# Nanobody recognition of a bacterial epimerase/dehydratase family protein

Target, a bacterial NAD-dependent epimerase/dehydratase family protein: MADIICNRYLVTGGAGFIGSHLCNALLAAGHQVIVLDDLSTGCRSNLDSRVTFYHGSITNPAIIRQAAASVDGIFHLAAILTVS

Starting nanobody (the binder), numbered sequentially along its chain: QVQLQESGGGLVQAGGSLRLSCAASGTISGAFLSGWYRQAPGKERELVAGIMSDGGTGYADSVKGRFTISRDNAKNTVYLQMNSLKPEDTAVYYCAVIVISGGYPPGLDTYWGQGTQVTVSS

Structure prediction before any mutation:
């Protein structure tokens, strides 16, 4: 029996320029999208109404746990933006 | 696998201009993002300008009105025109291409150039 993968993704930093375009691409592909953003550089109005939004910092373990509770994957845009 | 080659960096006086080029080894017209990041000493790498697959562009607030990103899809090349340069623009500038991998689940694959130094003297 093939496993069915639930397509729910968390996008950290998803209210910014890159993040909102990624969210739209994921939504267009039929995925569910959750965003965690502290709105320091992002804007809530960038987000499609289908996105579940958590206002908070990635440094807060409680909100990360809540936002990521049932996701199939995470796009950490901070990691993309701050490549070592 | 995309390979990126930056050029056009150098030393310039404040108020001057530079044009950065990033030649890609493959097609970039379908890339999620093609763009430029920069990293000044002691600071984190930051997005400077990006151009999305649909042609939409975005800029860091610190460079709006001074920098212009463009893309030549036939040459697989991304450009950054930098005008009215300031000493605070001094950094290593990195070309980046981000693709959404077509796997299941999807992911992001990021390709970086080696970086080109831009130094703006006062």
């Amino acid at each position: 029996m093939a496993d069915i993968i639930c397509n729910r993704y968390l996008v950290t930093g998803g209210a910014g320029f890159i993040g909102s375009h990624l969210c739209n691409a994921l939504l267009a592909a039929g995925h569910q999208v959750i965003v965690l953003d502290d709105l320091s550089t992002g804007c809530r109005s960038n987000l499609d109404s289908r996105v579940t939004f958590y206002h908070g910092s990635i440094t807060n373990p409680a909100i990360i746990r809540q936002a990521a509770a049932s996701v199939d994957g995470i796009f950490h845009l901070a990691a993309i933006l701050t490549v070592s | 696998q995309v390979q990126l080659q930056e050029s056009g960096g150098g030393l310039v006086q404040a108020g001057g201009s530079l044009r950065l080029s990033c030649a890609a080894s493959g097609t970039i017209s379908g890339a999620f993002l093609s763009g430029w990041y920069r990293q000044a000493p002691g600071k984190e790498r930051e997005l400077v300008a990006g151009i999305m697959s649909d042609g939409g562009t975005g800029y860091a607030d610190s460079v709006k009105g001074r920098f212009t990103i463009s893309r030549d899809n036939a040459k697989n090349t991304v450009y950054l025109q930098m005008n009215s340069l300031k000493p605070e623009d001094t950094a290593v500038y990195y070309c980046a291409v981000i693709v959404i991998s077509g796997g299941y689940p999807p992911g992001l694959d990021t390709y970086w150039g080696q970086g080109t130094q831009v130094t703006v003297s006062s």

All structures and outcomes here are computational predictions, not measurements.

## The three binding loops

In the first trial, the L33D+G50F variant's affinity for the target is estimated to be lower than that of the starting design. A carboxylate replaces a leucine in the binder's CDR1, and a ring replaces a glycine in CDR2. Neither design has a reliable placement on the target, so contacts cannot explain the difference. The starting design remains the best design so far.

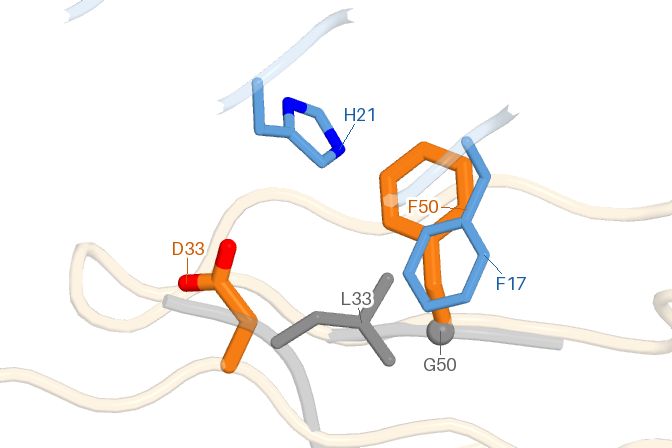
L33D+G50F near target F17 and H21, with the old binder laid onto the new pose, old side chains in gray, new ones in orange and target residues in blue. The close-ups each come from a single predicted structure, whose polar contacts are dashed; some don't hold up in repeat predictions, and the text doesn't count them.

With F32S+L33N+G50A+G58R, the interface is likely worse than that of the best design so far. Two hydrophobic CDR1 residues become polar, while two CDR2 glycines gain side chains. Less nonpolar surface may matter, but the pose stays uncertain.

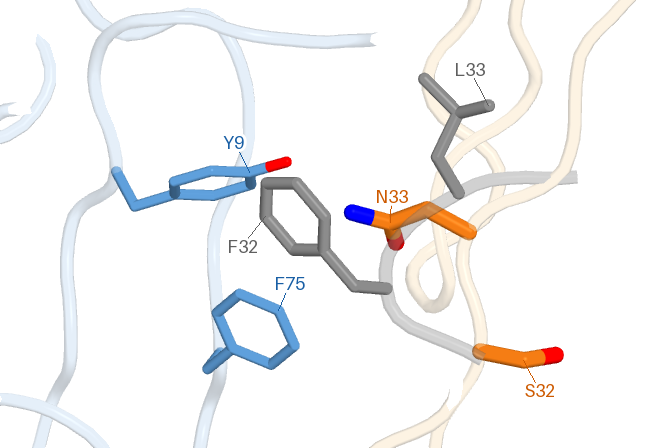
L33N and F32S near target Y9 and F75, with the old binder laid onto the new pose.

For F32W+L33I+G50L+D54N, predicted binding deteriorates. This time CDR1 stays hydrophobic, and CDR2 gains a leucine and loses a negative charge. Again no dependable pose shows which change is responsible.

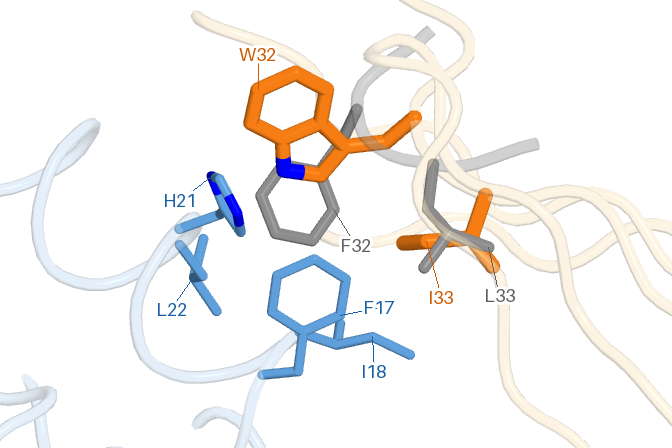
F32W and L33I with target F17, I18, H21 and L22.

The M52Q+P106Q pair is expected to compromise affinity. Polar glutamines replace a CDR2 methionine and a CDR3 proline, and the binder still finds no clear site.

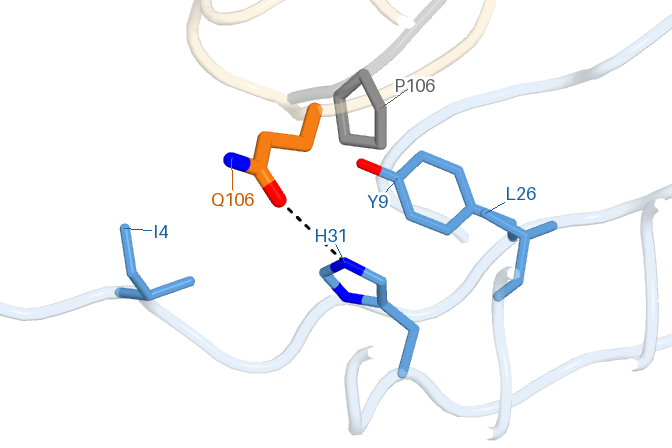
P106Q with target I4, Y9, L26 and H31.

Grafting F32L+D54Y+Y104V+L108I onto the best design so far loosens its predicted grip. Rings leave CDR1 and CDR3, one enters CDR2, and the branch of side chain 108 moves nearer the backbone. No trustworthy contacts account for the decline.

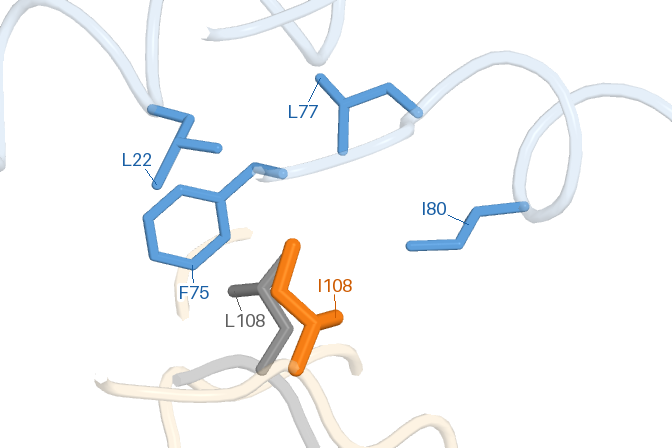
L108I with target L22, F75, L77 and I80.

Applied to this binder, F32W+G107L is predicted to be detrimental. Both changes add bulk, in CDR1 and CDR3 respectively, without settling the pose.

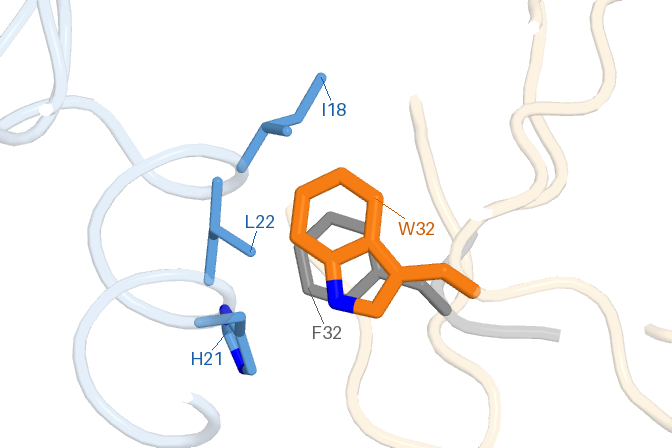
F32W with target I18, H21 and L22.

## CDR3 and its neighbours

The I100V+P105Y+G107I+L108T variant's affinity is estimated to be lower than that of the best design so far. The changes trim two CDR3 side chains and replace a proline and a glycine, residues that often set a loop's shape. The placement remains too uncertain to suggest a cause.

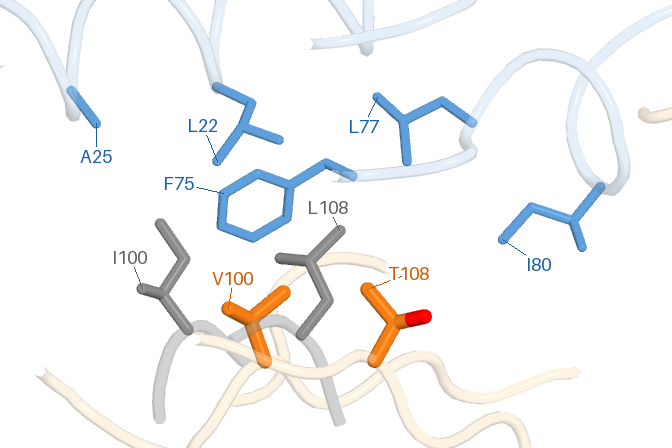
L108T and I100V with target L22, A25, F75, L77 and I80.

F32A+T110F likely makes a poorer interface. It removes a phenyl ring from CDR1 and adds one late in CDR3, with no reliable contacts before or after.

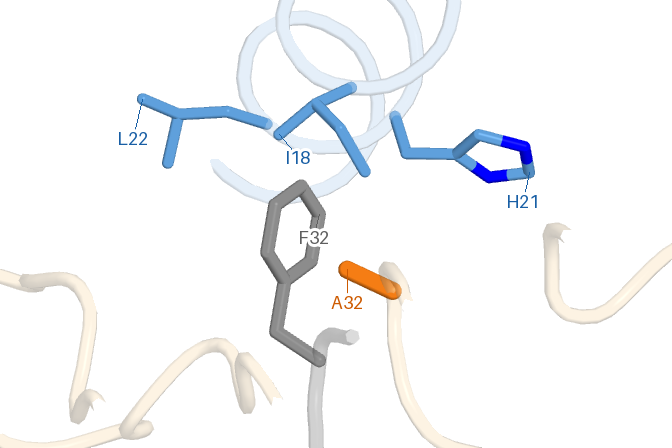
F32A with target I18, H21 and L22.

With F32H+D54V, predicted binding holds about steady. CDR1 receives a more polar ring and CDR2 exchanges an acid for a small hydrophobe. A tie between two poorly placed binders says little about either position.

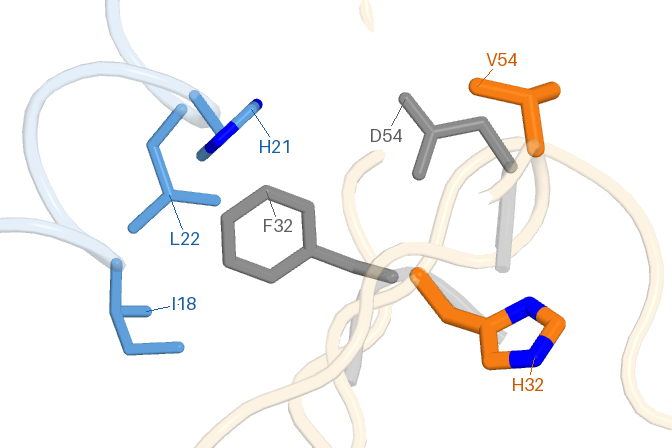
F32H and D54V with target I18, H21 and L22.

The T57I+P105L pair is expected to leave affinity roughly where it is. The extra aliphatic surface in CDR2 and CDR3 yields no convincing pose. None of the changes up to this point is carried forward.

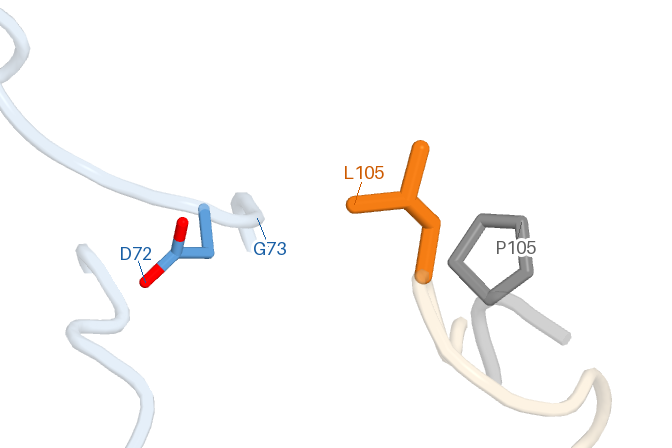
P105L near target D72 and G73, with the old binder laid onto the new pose.

Grafting I100L+G102L onto the best design so far improves its predicted grip, and the binder now has a credible pose. In CDR3, L100 rests against target L22, while L102 grazes target A25, L26 and A29. These helical residues offer a nonpolar surface, which plausibly suits leucine: it branches farther from the backbone than isoleucine and supplies a side chain that glycine lacks. The two changes share the credit, and both are carried forward.

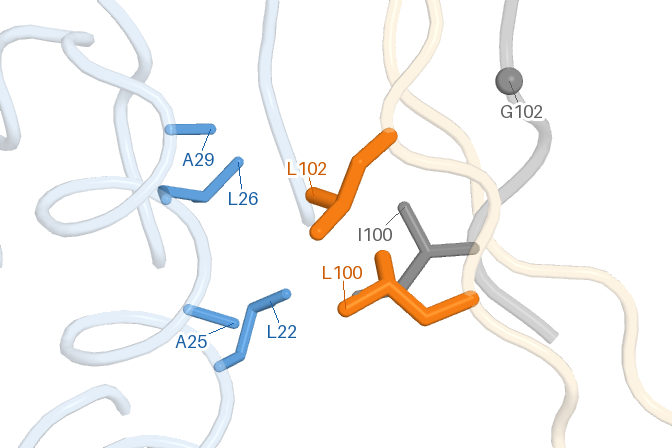
I100L+G102L with target L22, A25, L26 and A29.

Applied to this new design, L100D+L102G is predicted to be strongly detrimental. The contacts with target L22, A25, L26 and A29 vanish along with the reliable pose. Aspartate would bring a charge against a leucine, and glycine withdraws the second nonpolar side chain. This supports a hydrophobic role for the pair without separating their contributions, and both leucines stay.

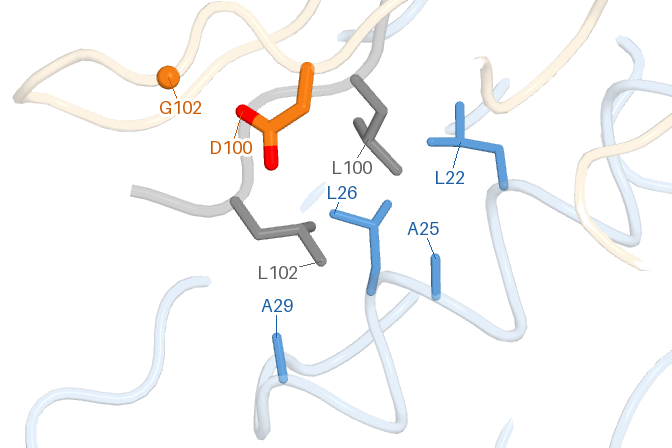
L100D+L102G with target L22, A25, L26 and A29, the variant laid onto the earlier design's pose.

## Around target F17 and I18

The L33Y+G58D variant's affinity is estimated to be far higher than that of the best design so far. In CDR1, L33 lies against target I18 alone, whereas Y33 reaches F17, I18 and L81, bridging a helix and a loop. In CDR2, the faint contact of G58 with target F17 becomes firm packing by D58. A broad tyrosine ring seems well suited to spanning these hydrophobes, while aspartate may simply offer more surface than glycine.

The surrounding contacts also shift. Binder M52 and I98 gain packing with target I18 as binder F32 and L47 lose it, and binder D54 forms a hydrogen bond to target H21. The gain may therefore reflect a better seating of the whole binder, and it cannot be assigned to one change. Both are kept.

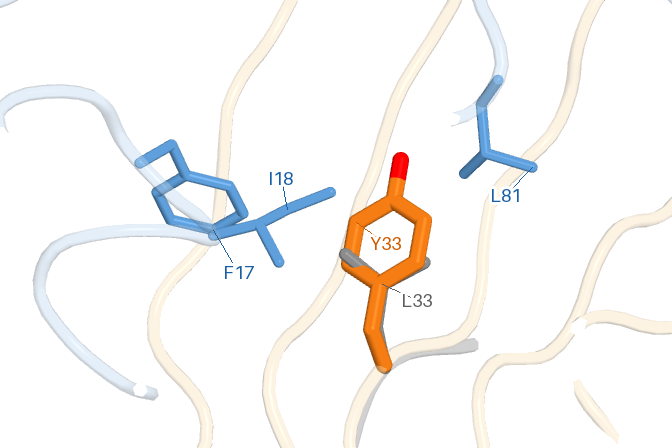
L33Y with target F17, I18 and L81.

With I98L+P105R, both in CDR3, the interface is likely about equal to that of the best design so far. L98 meets the same target residues as I98, namely I18, I80 and L81. R105, like the proline, only brushes target Y9, and binder L108 loses its contact with target L22. Position 98 appears to accept either isomer, and position 105 may be peripheral enough to tolerate a charge. Neither change is adopted in this trial.

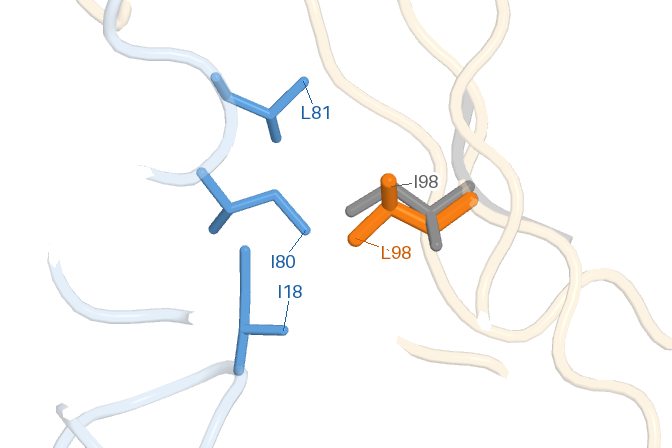
I98L with target I18, I80 and L81.

For M52W+P105F, predicted binding deteriorates sharply and the pose becomes unreliable. M52 in CDR2 normally fits against target F17, I18 and H21, while P105 makes only glancing contact with target Y9. A rigid indole may be too large for a space that flexible methionine fills, although an effect of F105 on CDR3 cannot be excluded. The pair is discarded.

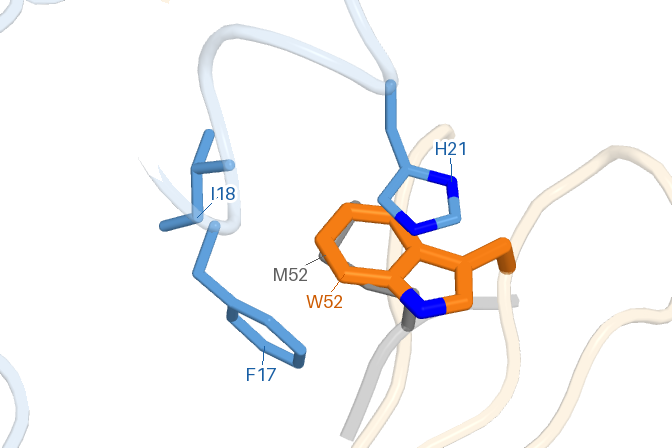
M52W with target F17, I18 and H21.

## CDR3 along the target's nonpolar face

The I98V+L108F pair is expected to compromise affinity severely. One carbon shorter than isoleucine, V98 loses target I18 and only skims I80 and L81. F108 keeps target L22 and F75 but exchanges L77 for I80. Binder Y37, in the framework, loses target L81, while binder T110 gains a hydrogen bond to the backbone of target I80.

The new bond evidently does not make up for the rest. Valine may leave a gap, phenylalanine may displace its neighbours, or both. Neither is kept.

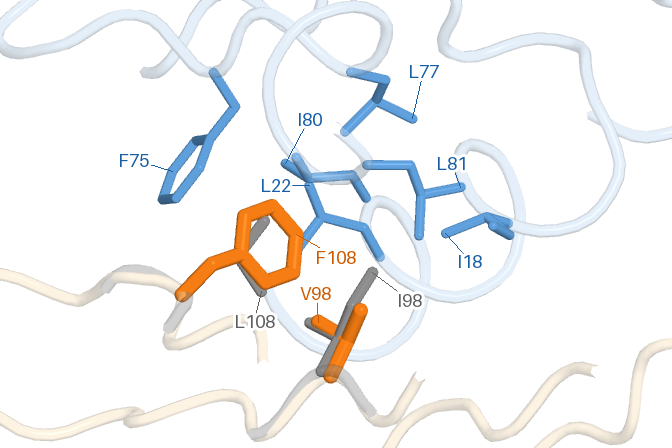
I98V+L108F with target I18, L22, F75, L77, I80 and L81.

Grafting G56S+I98L+P106V+G107T onto the best design so far improves its predicted grip. In CDR2, S56 sits against target F17, which glycine only grazed. In CDR3, V106 retains the proline's contacts with target Y9, L26 and F75 and adds H31. L98 preserves the packing with target I18, I80 and L81, and T107, like G107, makes little contact with target F75. Binder L102 now packs on target A29, while binder L108 again loses target L22.

Since I98L also appears in an earlier tie, the fuller contacts at 56, 102 and 106 are the more tempting explanation, but no variant isolates them. All four changes are carried forward.

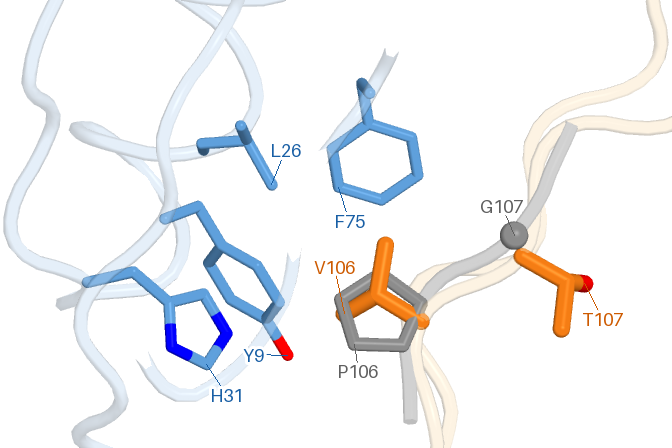
P106V and G107T with target Y9, L26, H31 and F75.

Applied to this design, S101D+T110D is predicted to be roughly neutral. Position 101 in CDR3 has no persistent target contact with either side chain. D110 packs against target I80 and L81, which T110 only brushes, and forms a hydrogen bond to the backbone of L81. Binder L108 also gains target I80. The cost of taking a carboxylate partly out of water may offset these additions, and the pair is not adopted.

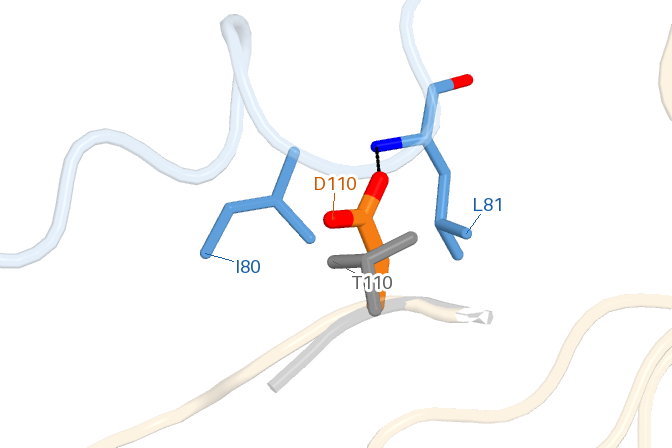
T110D with target I80 and L81.

The L98F+L100P variant's affinity is estimated to be far lower than that of the best design so far. With no reliable pose left, the packing of L98 on target I18, I80 and L81 is lost, as is that of L100 on target L22. Phenylalanine may overfill its site, and proline may distort CDR3 by restricting the backbone and removing an amide hydrogen. Either could suffice, and both leucines stay.

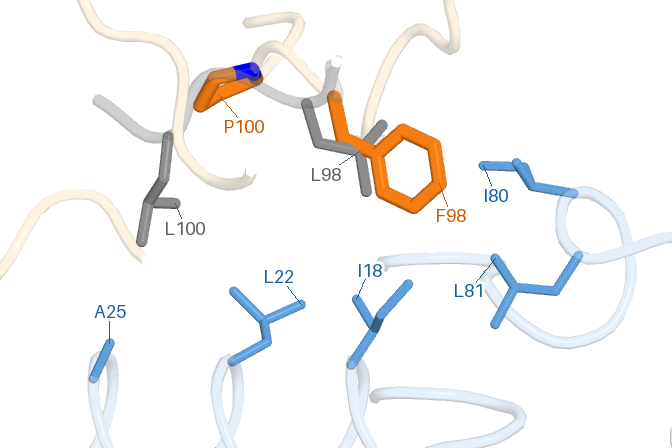
L98F+L100P with target I18, L22, A25, I80 and L81.

## What the target wants from a binder

The best design overall carries L33Y+G56S+G58D+I98L+I100L+G102L+P106V+G107T. It has a confidently modelled interface and is predicted to bind far better than the starting design.

Final sequence: QVQLQESGGGLVQAGGSLRLSCAASGTISGAFYSGWYRQAPGKERELVAGIMSDGSTDYADSVKGRFTISRDNAKNTVYLQMNSLKPEDTAVYYCAVLVLSLGYPVTLDTYWGQGTQVTVSS

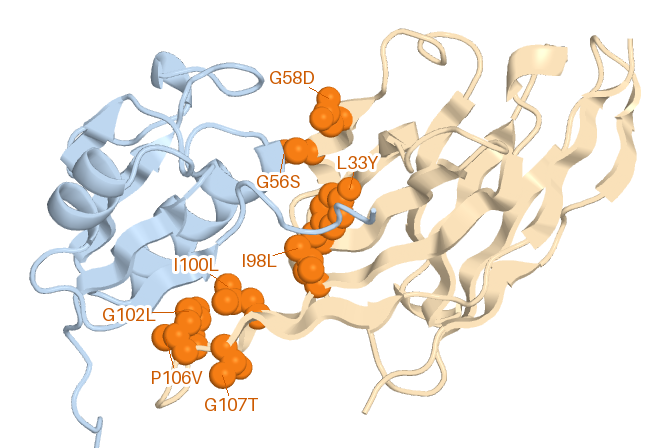
The whole final complex, with the target in pale blue, the binder in pale orange and the side chains that differ from the start as orange spheres.

The predictions favor broad, closely fitted coverage of a mostly hydrophobic surface. In CDR3, that means leucine or isoleucine at 98 for target I18, I80 and L81, and leucines at 100 and 102 for target L22 and A29. Compact hydrophobes continue the coverage, with V106 against target Y9, L26, H31 and F75, and L108 against target F75. Binder Y104 reaches target I5.

In CDR1, the favored design has aromatic rings: Y33 spans target F17, I18 and L81, and F32 covers target H21 and L22. In CDR2, flexible M52 fits among target F17, I18 and H21, small polar S56 and D58 lie against target F17, and D54 hydrogen-bonds to target H21. The binder's framework completes the interface, with Y37 and W112 on target L81 and R45 on target V83.

Because the changes come in groups, the cautions apply to combinations. The predictions disfavor those that put a charge or proline at binder position 100, strip the side chain from 102, shrink 98, or place larger rings at 52, 98 or 108. Charges appear tolerated at 101, 105 and 110, but bring no evident gain. Above all, the predictions favor nonpolar side chains of the right size and shape at the centre of the interface, more than added bulk or an extra hydrogen bond at its edge.